Scientist: Which surface of Type III secretion protein Y does this nanobody cover? Here are the sequences.

Target: MTEPLISPDKRDVLSVLAYLYIKFGYPHNAAELLVALDRLDSGSRWARHARCLALLRAGHCEEAVAEAGRILEHPLDDEGRFLMLQVRVKAYWKLGLRSEARACQRMVATLLTEVAVPGASRGRAV

Starting nanobody: EVQLVESGGGVVQPGGSLRLSCAASGFTFSSLWMSWVRQAPGKGPEWVSSITPAGSITYYADSVKGRFTISRDNSKNTLYLQMNSLRPEDTALYYCAREYIFGFAIYLKSSQGTLVTVSS

Colleague: A mostly helical one, running from the target's Asp9 and Asp12, across hydrophobic Val16, Tyr19 and Trp46, to Asp77, Glu79 and Phe82. Numbering is sequential along each chain, without an antibody scheme. All structures and binding effects here are computed, not measured.

Scientist: The first trial puts proline in place of the binder's Phe102. What happens?

Colleague: It is expected to enhance affinity and becomes the incumbent, the design that further changes build on. Phenylalanine touches the target's Ala18, Tyr19, Ile22, Trp46 and Ala50, while proline keeps only Trp46. However, the binder repositions and its Trp33 gains a hydrogen bond to target Ser15, so a compact, rigid residue may allow better seating overall.

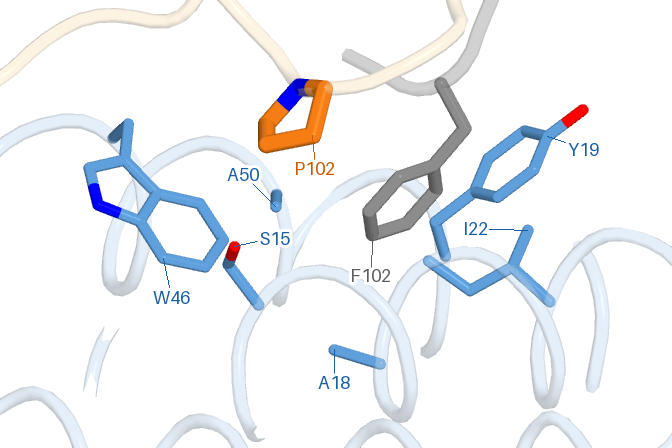
Proline (orange) in place of Phe102 (gray), with target residues including Tyr19, Trp46 and Ala50 in blue. Each close-up shows one of several predicted models, with close polar atoms joined by dashes; the text counts only contacts that most of the models share.

Scientist: What about isoleucine in place of Trp33, with arginine in place of Ala54?

Colleague: That ranks far worse. The incumbent's Trp33 lies against target Ser15, Val16 and Arg122, and its Ala54 against target Pro8. The variant cannot be placed reliably, so its contacts are unknown.

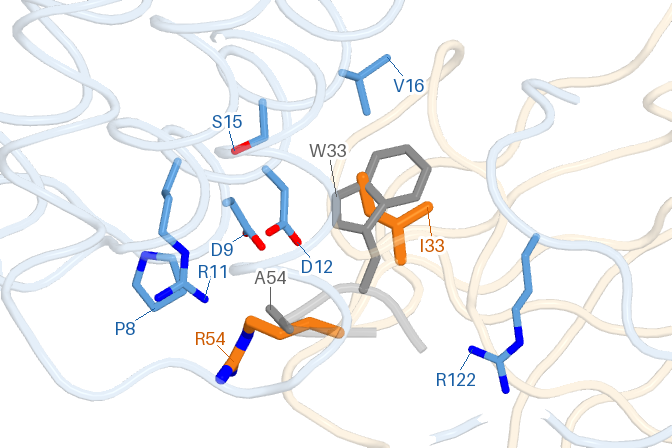
Isoleucine in place of Trp33 and arginine in place of Ala54, with target Pro8, Asp12, Ser15 and Val16.

Scientist: And arginine in place of Ala54 alone?

Colleague: It is a poorer predicted binder. The backbone still bonds to target Asp12, but arginine brings its positive charge near target Arg11, and binder Ser56 loses its hydrogen bond to target Asp9. The milder setback suggests that replacing Trp33 adds harm in the previous trial.

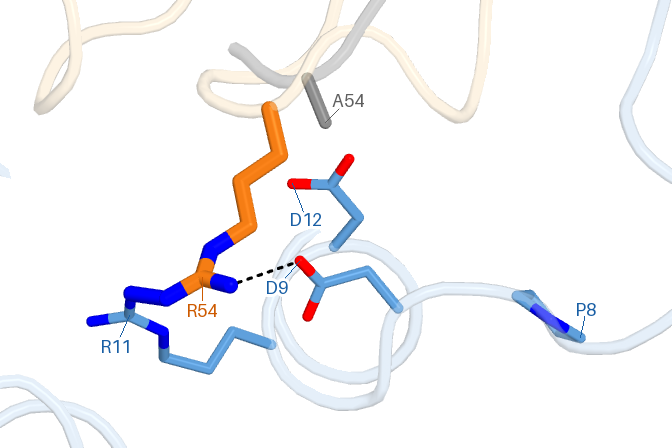
Arginine in place of Ala54, with target Pro8, Asp9, Arg11 and Asp12.

Scientist: How do methionine in place of Tyr59 and glycine in place of Leu108 fare?

Colleague: The predicted effect is positive, and both carry forward. Position 59 trades target Arg122 for Val16 and Tyr19, suitable partners for a flexible, nonpolar side chain. Gly108 makes a backbone hydrogen bond to target Glu79, where leucine has no consistent contact. Either change could be responsible.

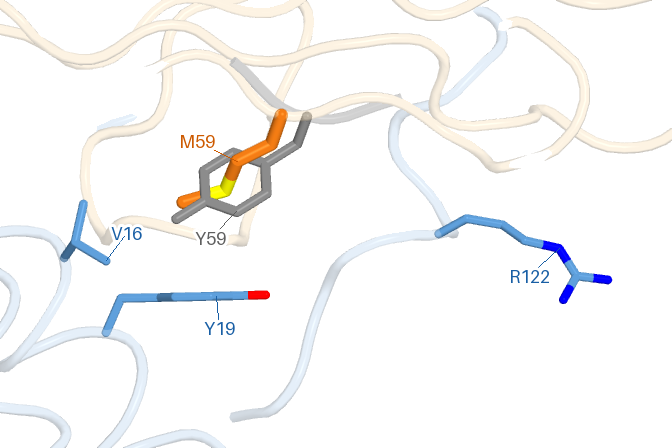
Methionine in place of Tyr59, with target Val16, Tyr19 and Arg122.

Scientist: Serine in place of Ala54, together with phenylalanine in place of Tyr100?

Colleague: The pair is expected to reduce affinity greatly. Phenylalanine lacks tyrosine's hydroxyl, and hydrogen bonds to target Arg45 and Asp77 disappear. Serine adds bonds to target Asp9 and Asp12, but the binder's Gly55 and Ser56 lose some of theirs in that patch. The cost could arise at either site.

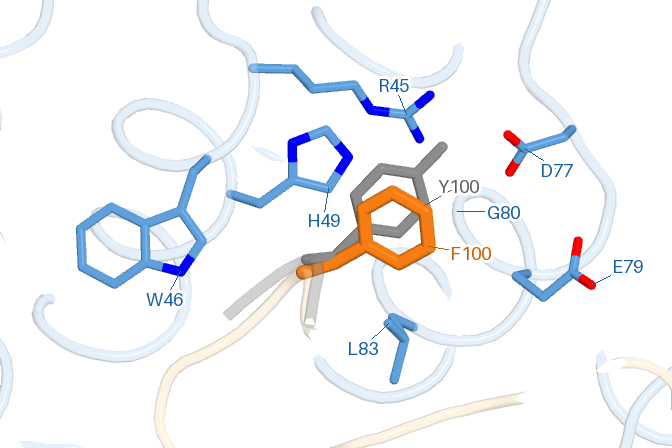
Phenylalanine in place of Tyr100, with target Arg45, His49, Asp77 and Glu79.

Scientist: What does aspartate in place of Ala54 do?

Colleague: It gives a far poorer predicted binder. Alanine's contact with target Pro8 and backbone bond to target Asp12 give way to a negative charge beside that aspartate. Repulsion plausibly explains why the binder moves and its Thr52 also lets go of Asp12.

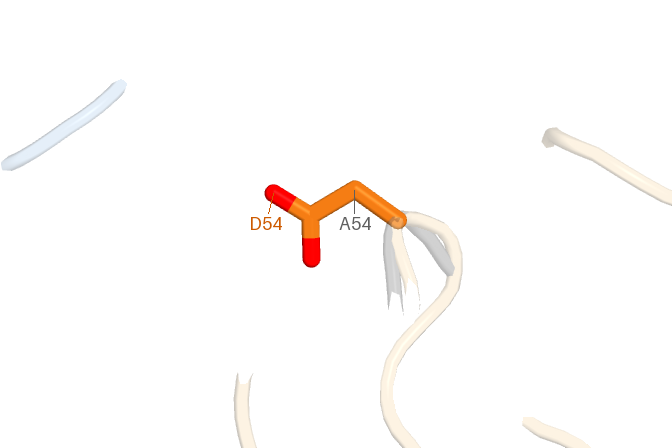
Aspartate in place of Ala54, with the old binder laid onto the new pose and no target residue near enough to draw.

Scientist: And phenylalanine in place of Ile57?

Colleague: Predicted affinity is essentially unchanged, so the incumbent stays. Both side chains cover target Val13 and Val16, and the ring's extra reach to target Asp12 brings no evident benefit.

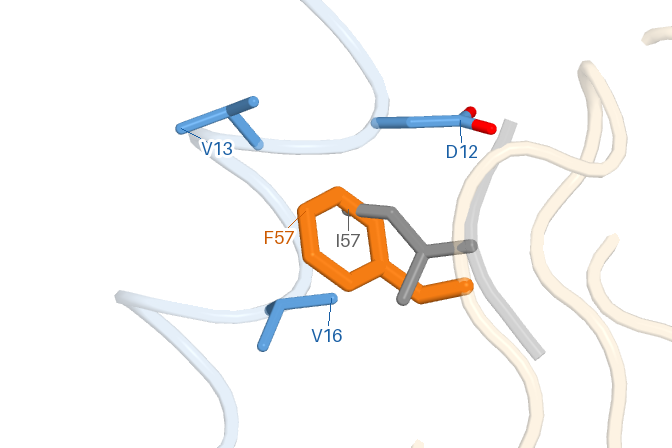
Phenylalanine in place of Ile57, with target Asp12, Val13 and Val16.

Scientist: What follows from tryptophan in place of Ser31 and asparagine in place of Arg98?

Colleague: The predicted effect is strongly negative. Position 31 only grazes target Trp46 either way. Short, neutral asparagine gives up arginine's salt bridges to target Asp77 and Glu79, and the binder settles differently. Lost charge pairing is the likelier cause, though this trial doesn't isolate it.

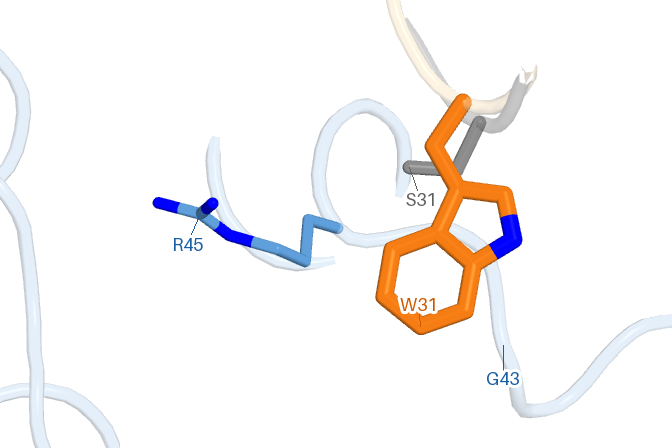
Tryptophan in place of Ser31, with target Gly43 and Arg45.

Scientist: How about glycine in place of Pro53 and leucine in place of Tyr107?

Colleague: This ranks better and becomes the incumbent. Proline only brushes target Asp12, whereas glycine forms a backbone hydrogen bond to it, perhaps because glycine has the amide hydrogen that proline lacks. Position 107 makes little contact before or after. Elsewhere, binder Leu32 and Ile101 meet target Trp46, while binder Met59 leaves target Val16 and Tyr19. The credit belongs to the pair.

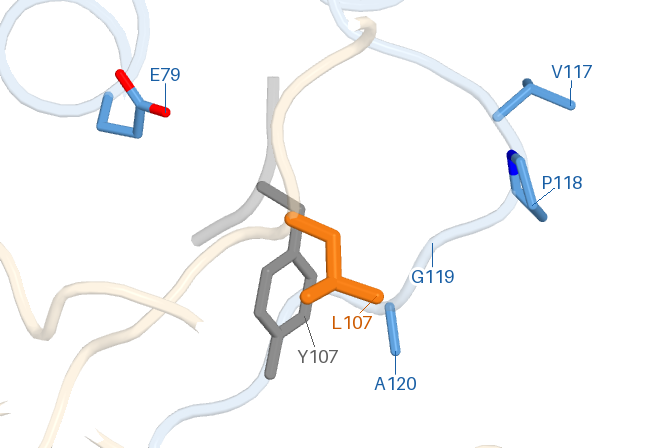
Leucine in place of Tyr107, with target Glu79, Val117, Pro118 and Ala120.

Scientist: Histidine in place of Gly108?

Colleague: It ranks about level and isn't kept. Glycine skims target Glu79 and Val115, and histidine skims just Glu79, so the added ring finds little to hold.

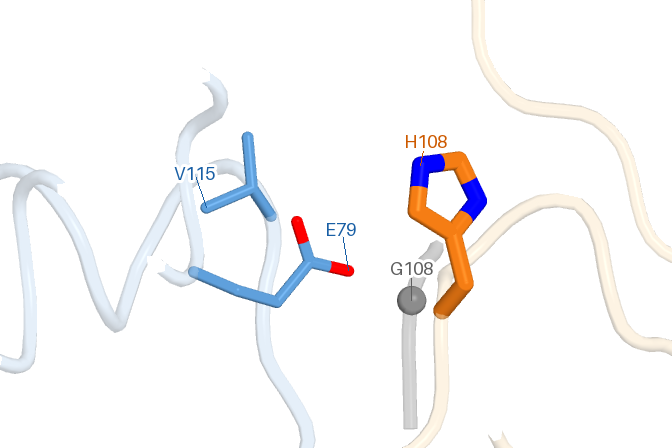
Histidine in place of Gly108, with target Glu79 and Val115.

Scientist: What about arginine in place of Gly53, plus aspartate in place of Ile101?

Colleague: They are expected to reduce affinity. Isoleucine nestles among target Trp46, His49, Ala50 and Leu83, but aspartate hardly engages that largely nonpolar patch, where burying a charge is probably costly. In the altered pose, Arg53 gains a salt bridge to target Asp41 yet approaches target Arg11, so it may contribute too.

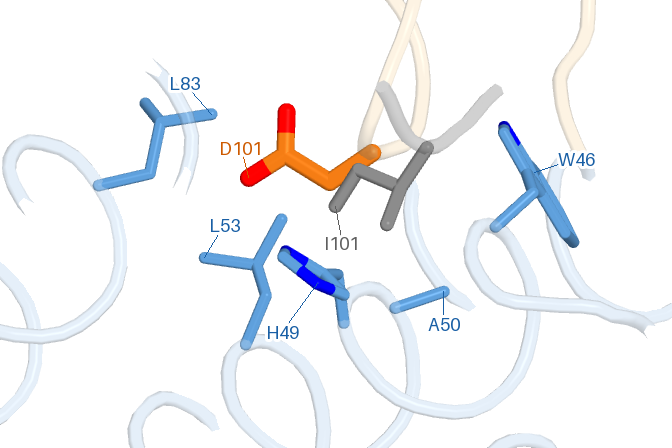
Aspartate in place of Ile101, with target Trp46, His49, Ala50, Leu53 and Leu83.

Scientist: And tyrosine in place of Gly55?

Colleague: That ranks far worse. The backbone bond to target Asp12 survives, but neighbouring binder Ser56 loses its hydrogen bond to target Asp9 and its packing against Asp12. The loop may need glycine's small size or backbone freedom.

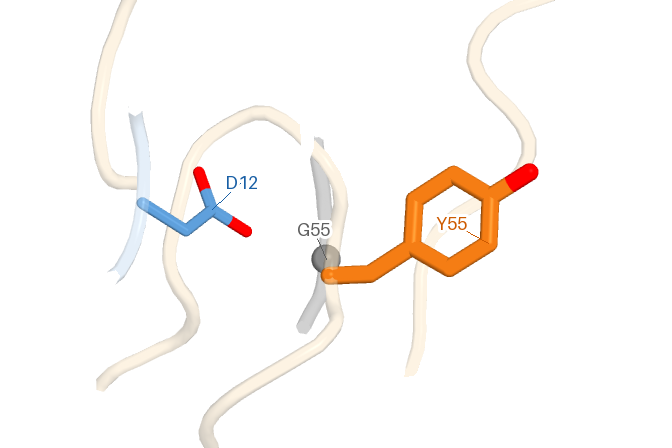
Tyrosine in place of Gly55, with target Asp12.

Scientist: How does valine in place of Ile57 do with methionine in place of Gly108?

Colleague: The predicted effect is neutral, and the incumbent stands. Valine keeps target Val16 but loses Val13, while methionine rests against target Glu79 and Val115, which glycine scarcely reaches. The changes may offset each other, or both may matter little.

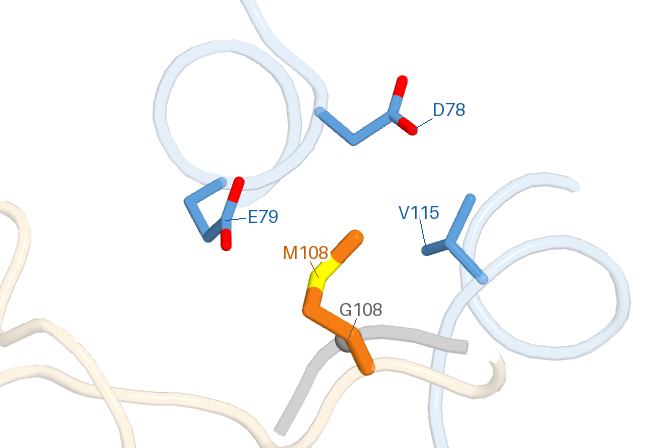
Methionine in place of Gly108, with target Asp78, Glu79 and Val115.

Scientist: Tyrosine in place of Leu32, with isoleucine in place of Gly108?

Colleague: This is a better predicted binder and the new incumbent. Tyrosine retains leucine's contact with target Trp46 and adds Ser44, while isoleucine sits more fully against target Glu79 than glycine does. Broader packing may explain the gain, though neither change is tested alone.

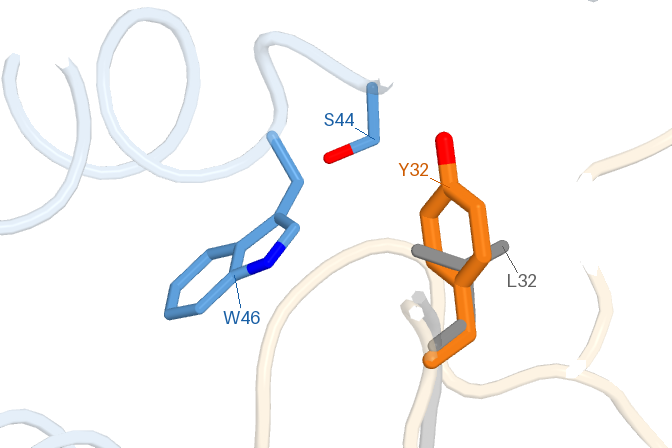
Tyrosine in place of Leu32, with target Ser44 and Trp46.

Scientist: What happens with phenylalanine in place of Pro102 and tyrosine in place of Leu107?

Colleague: Restoring these starting residues is expected to reduce affinity. Phenylalanine extends beyond target Tyr19 and Trp46 to Ser15, Ala18 and Ala50, and position 107 switches from target Ala120 to Glu79. But the binder shifts, its Ile101 losing target Trp46 and its Phe104 losing target Phe82. As in the first trial, bulk at 102 may compromise the fit elsewhere.

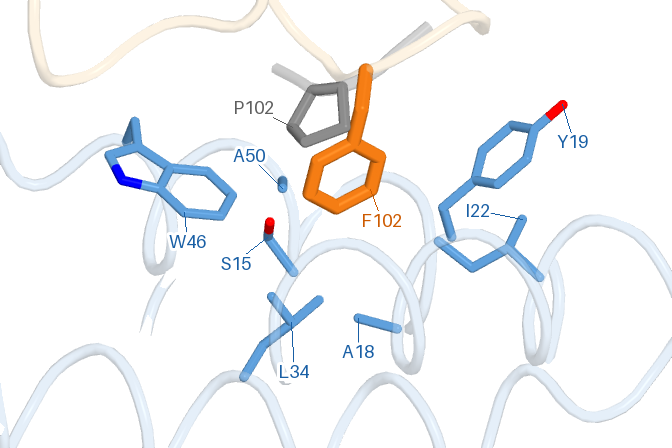
Phenylalanine in place of Pro102, with target Ser15, Ala18, Tyr19, Trp46 and Ala50.

Scientist: And alanine in place of Gly55, with lysine in place of Arg98?

Colleague: The predicted effect is negative. Alanine preserves the backbone bond to target Asp12. Lysine, though positive, makes neither of arginine's salt bridges to target Asp77 and Glu79, and the pose changes. Arginine's broad, forked tip may matter, but so may losing glycine.

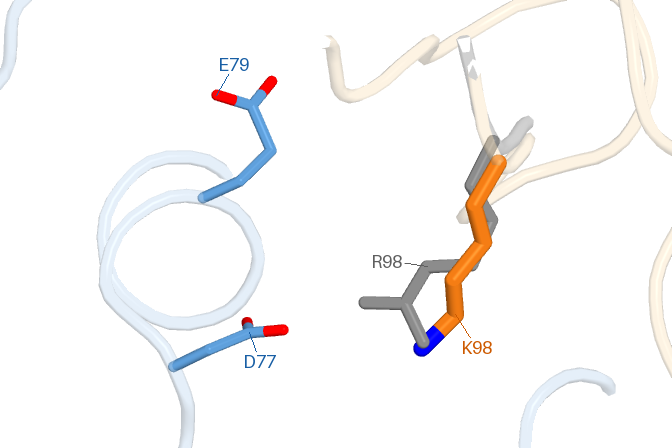
Lysine in place of Arg98, with target Asp77 and Glu79.

Scientist: Valine in place of Gly53 and tyrosine in place of Ala54?

Colleague: The variant ranks worse. Both backbone bonds to target Asp12 persist, and tyrosine spreads from target Pro8 onto Arg11 and Asp12. However, binder Ser31 loses its backbone bond to target Trp46, and binder Tyr32 leaves target Ser44, suggesting that bulk here disturbs the adjacent loop.

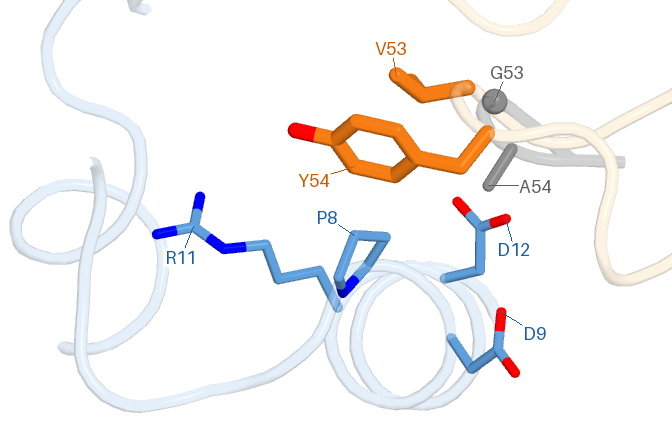
Valine in place of Gly53 and tyrosine in place of Ala54, with target Pro8, Asp9, Arg11 and Asp12.

Scientist: What about asparagine in place of Arg98, with tryptophan in place of Tyr100?

Colleague: They make a much poorer predicted binder. Asparagine touches target Glu79 but forms neither salt bridge. Tryptophan exchanges tyrosine's hydrogen bond to target His49, and its packing along His49, Glu79 and Gly80, for a backbone bond to target Trp46. The binder moves, and both changes may share the cost.

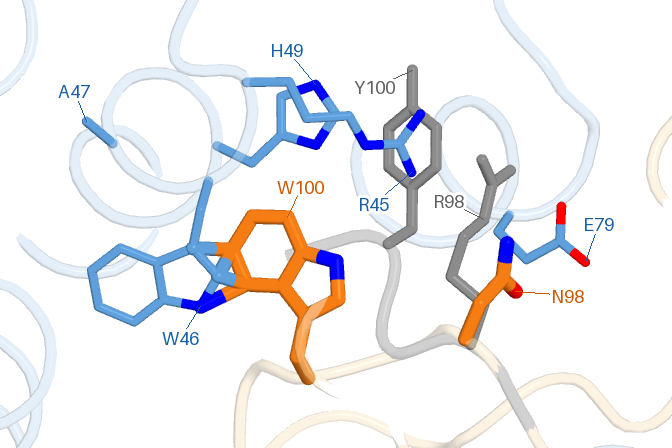
Asparagine in place of Arg98 and tryptophan in place of Tyr100, with the old binder laid onto the new pose beside target Arg45, Trp46, His49 and Glu79.

Scientist: Which design is best overall?

Colleague: The incumbent, which ranks far better than the start and has a confidently predicted interface. It differs by carrying Tyr32, Gly53, Met59, Pro102, Leu107 and Ile108.

Its sequence is: EVQLVESGGGVVQPGGSLRLSCAASGFTFSSYWMSWVRQAPGKGPEWVSSITGAGSITMYADSVKGRFTISRDNSKNTLYLQMNSLRPEDTALYYCAREYIPGFAILIKSSQGTLVTVSS

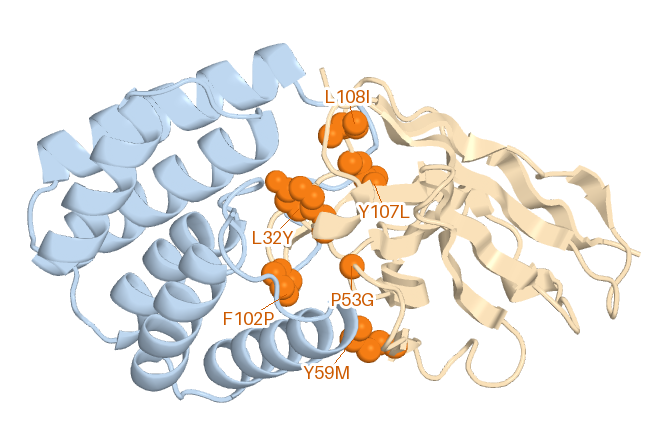
The final complex, with the target pale blue, the binder pale orange and side chains that differ from the start as orange spheres.

Scientist: So what does this target want from a binder?

Colleague: The predictions favor three anchors. First, small residues at binder positions 52 to 56 surround target Asp12 with hydrogen bonds, using the Thr52 and Ser56 hydroxyls and the loop's backbone.

Second, the target's hydrophobic middle takes aromatic and nonpolar side chains. Binder Trp33 covers target Ser15, Val16 and Tyr19, and isoleucine or phenylalanine at 57 covers target Val13 and Val16. Binder Tyr32, Ile101 and compact Pro102 gather around target Trp46.

Third, binder Arg98 pairs with target Asp77 and Glu79. Nearby, binder Tyr100 bonds to target His49, while binder Phe104, Ile106 and Ile108 together cover target Glu79, Phe82 and Leu83.

The predictions argue most directly against either charge at 54, tyrosine at 55 and phenylalanine at 102. Paired changes also caution against bulk at 53, an acid at 101, and replacing Trp33, Arg98 or Tyr100. They favor filling extra space only where those anchors stay seated.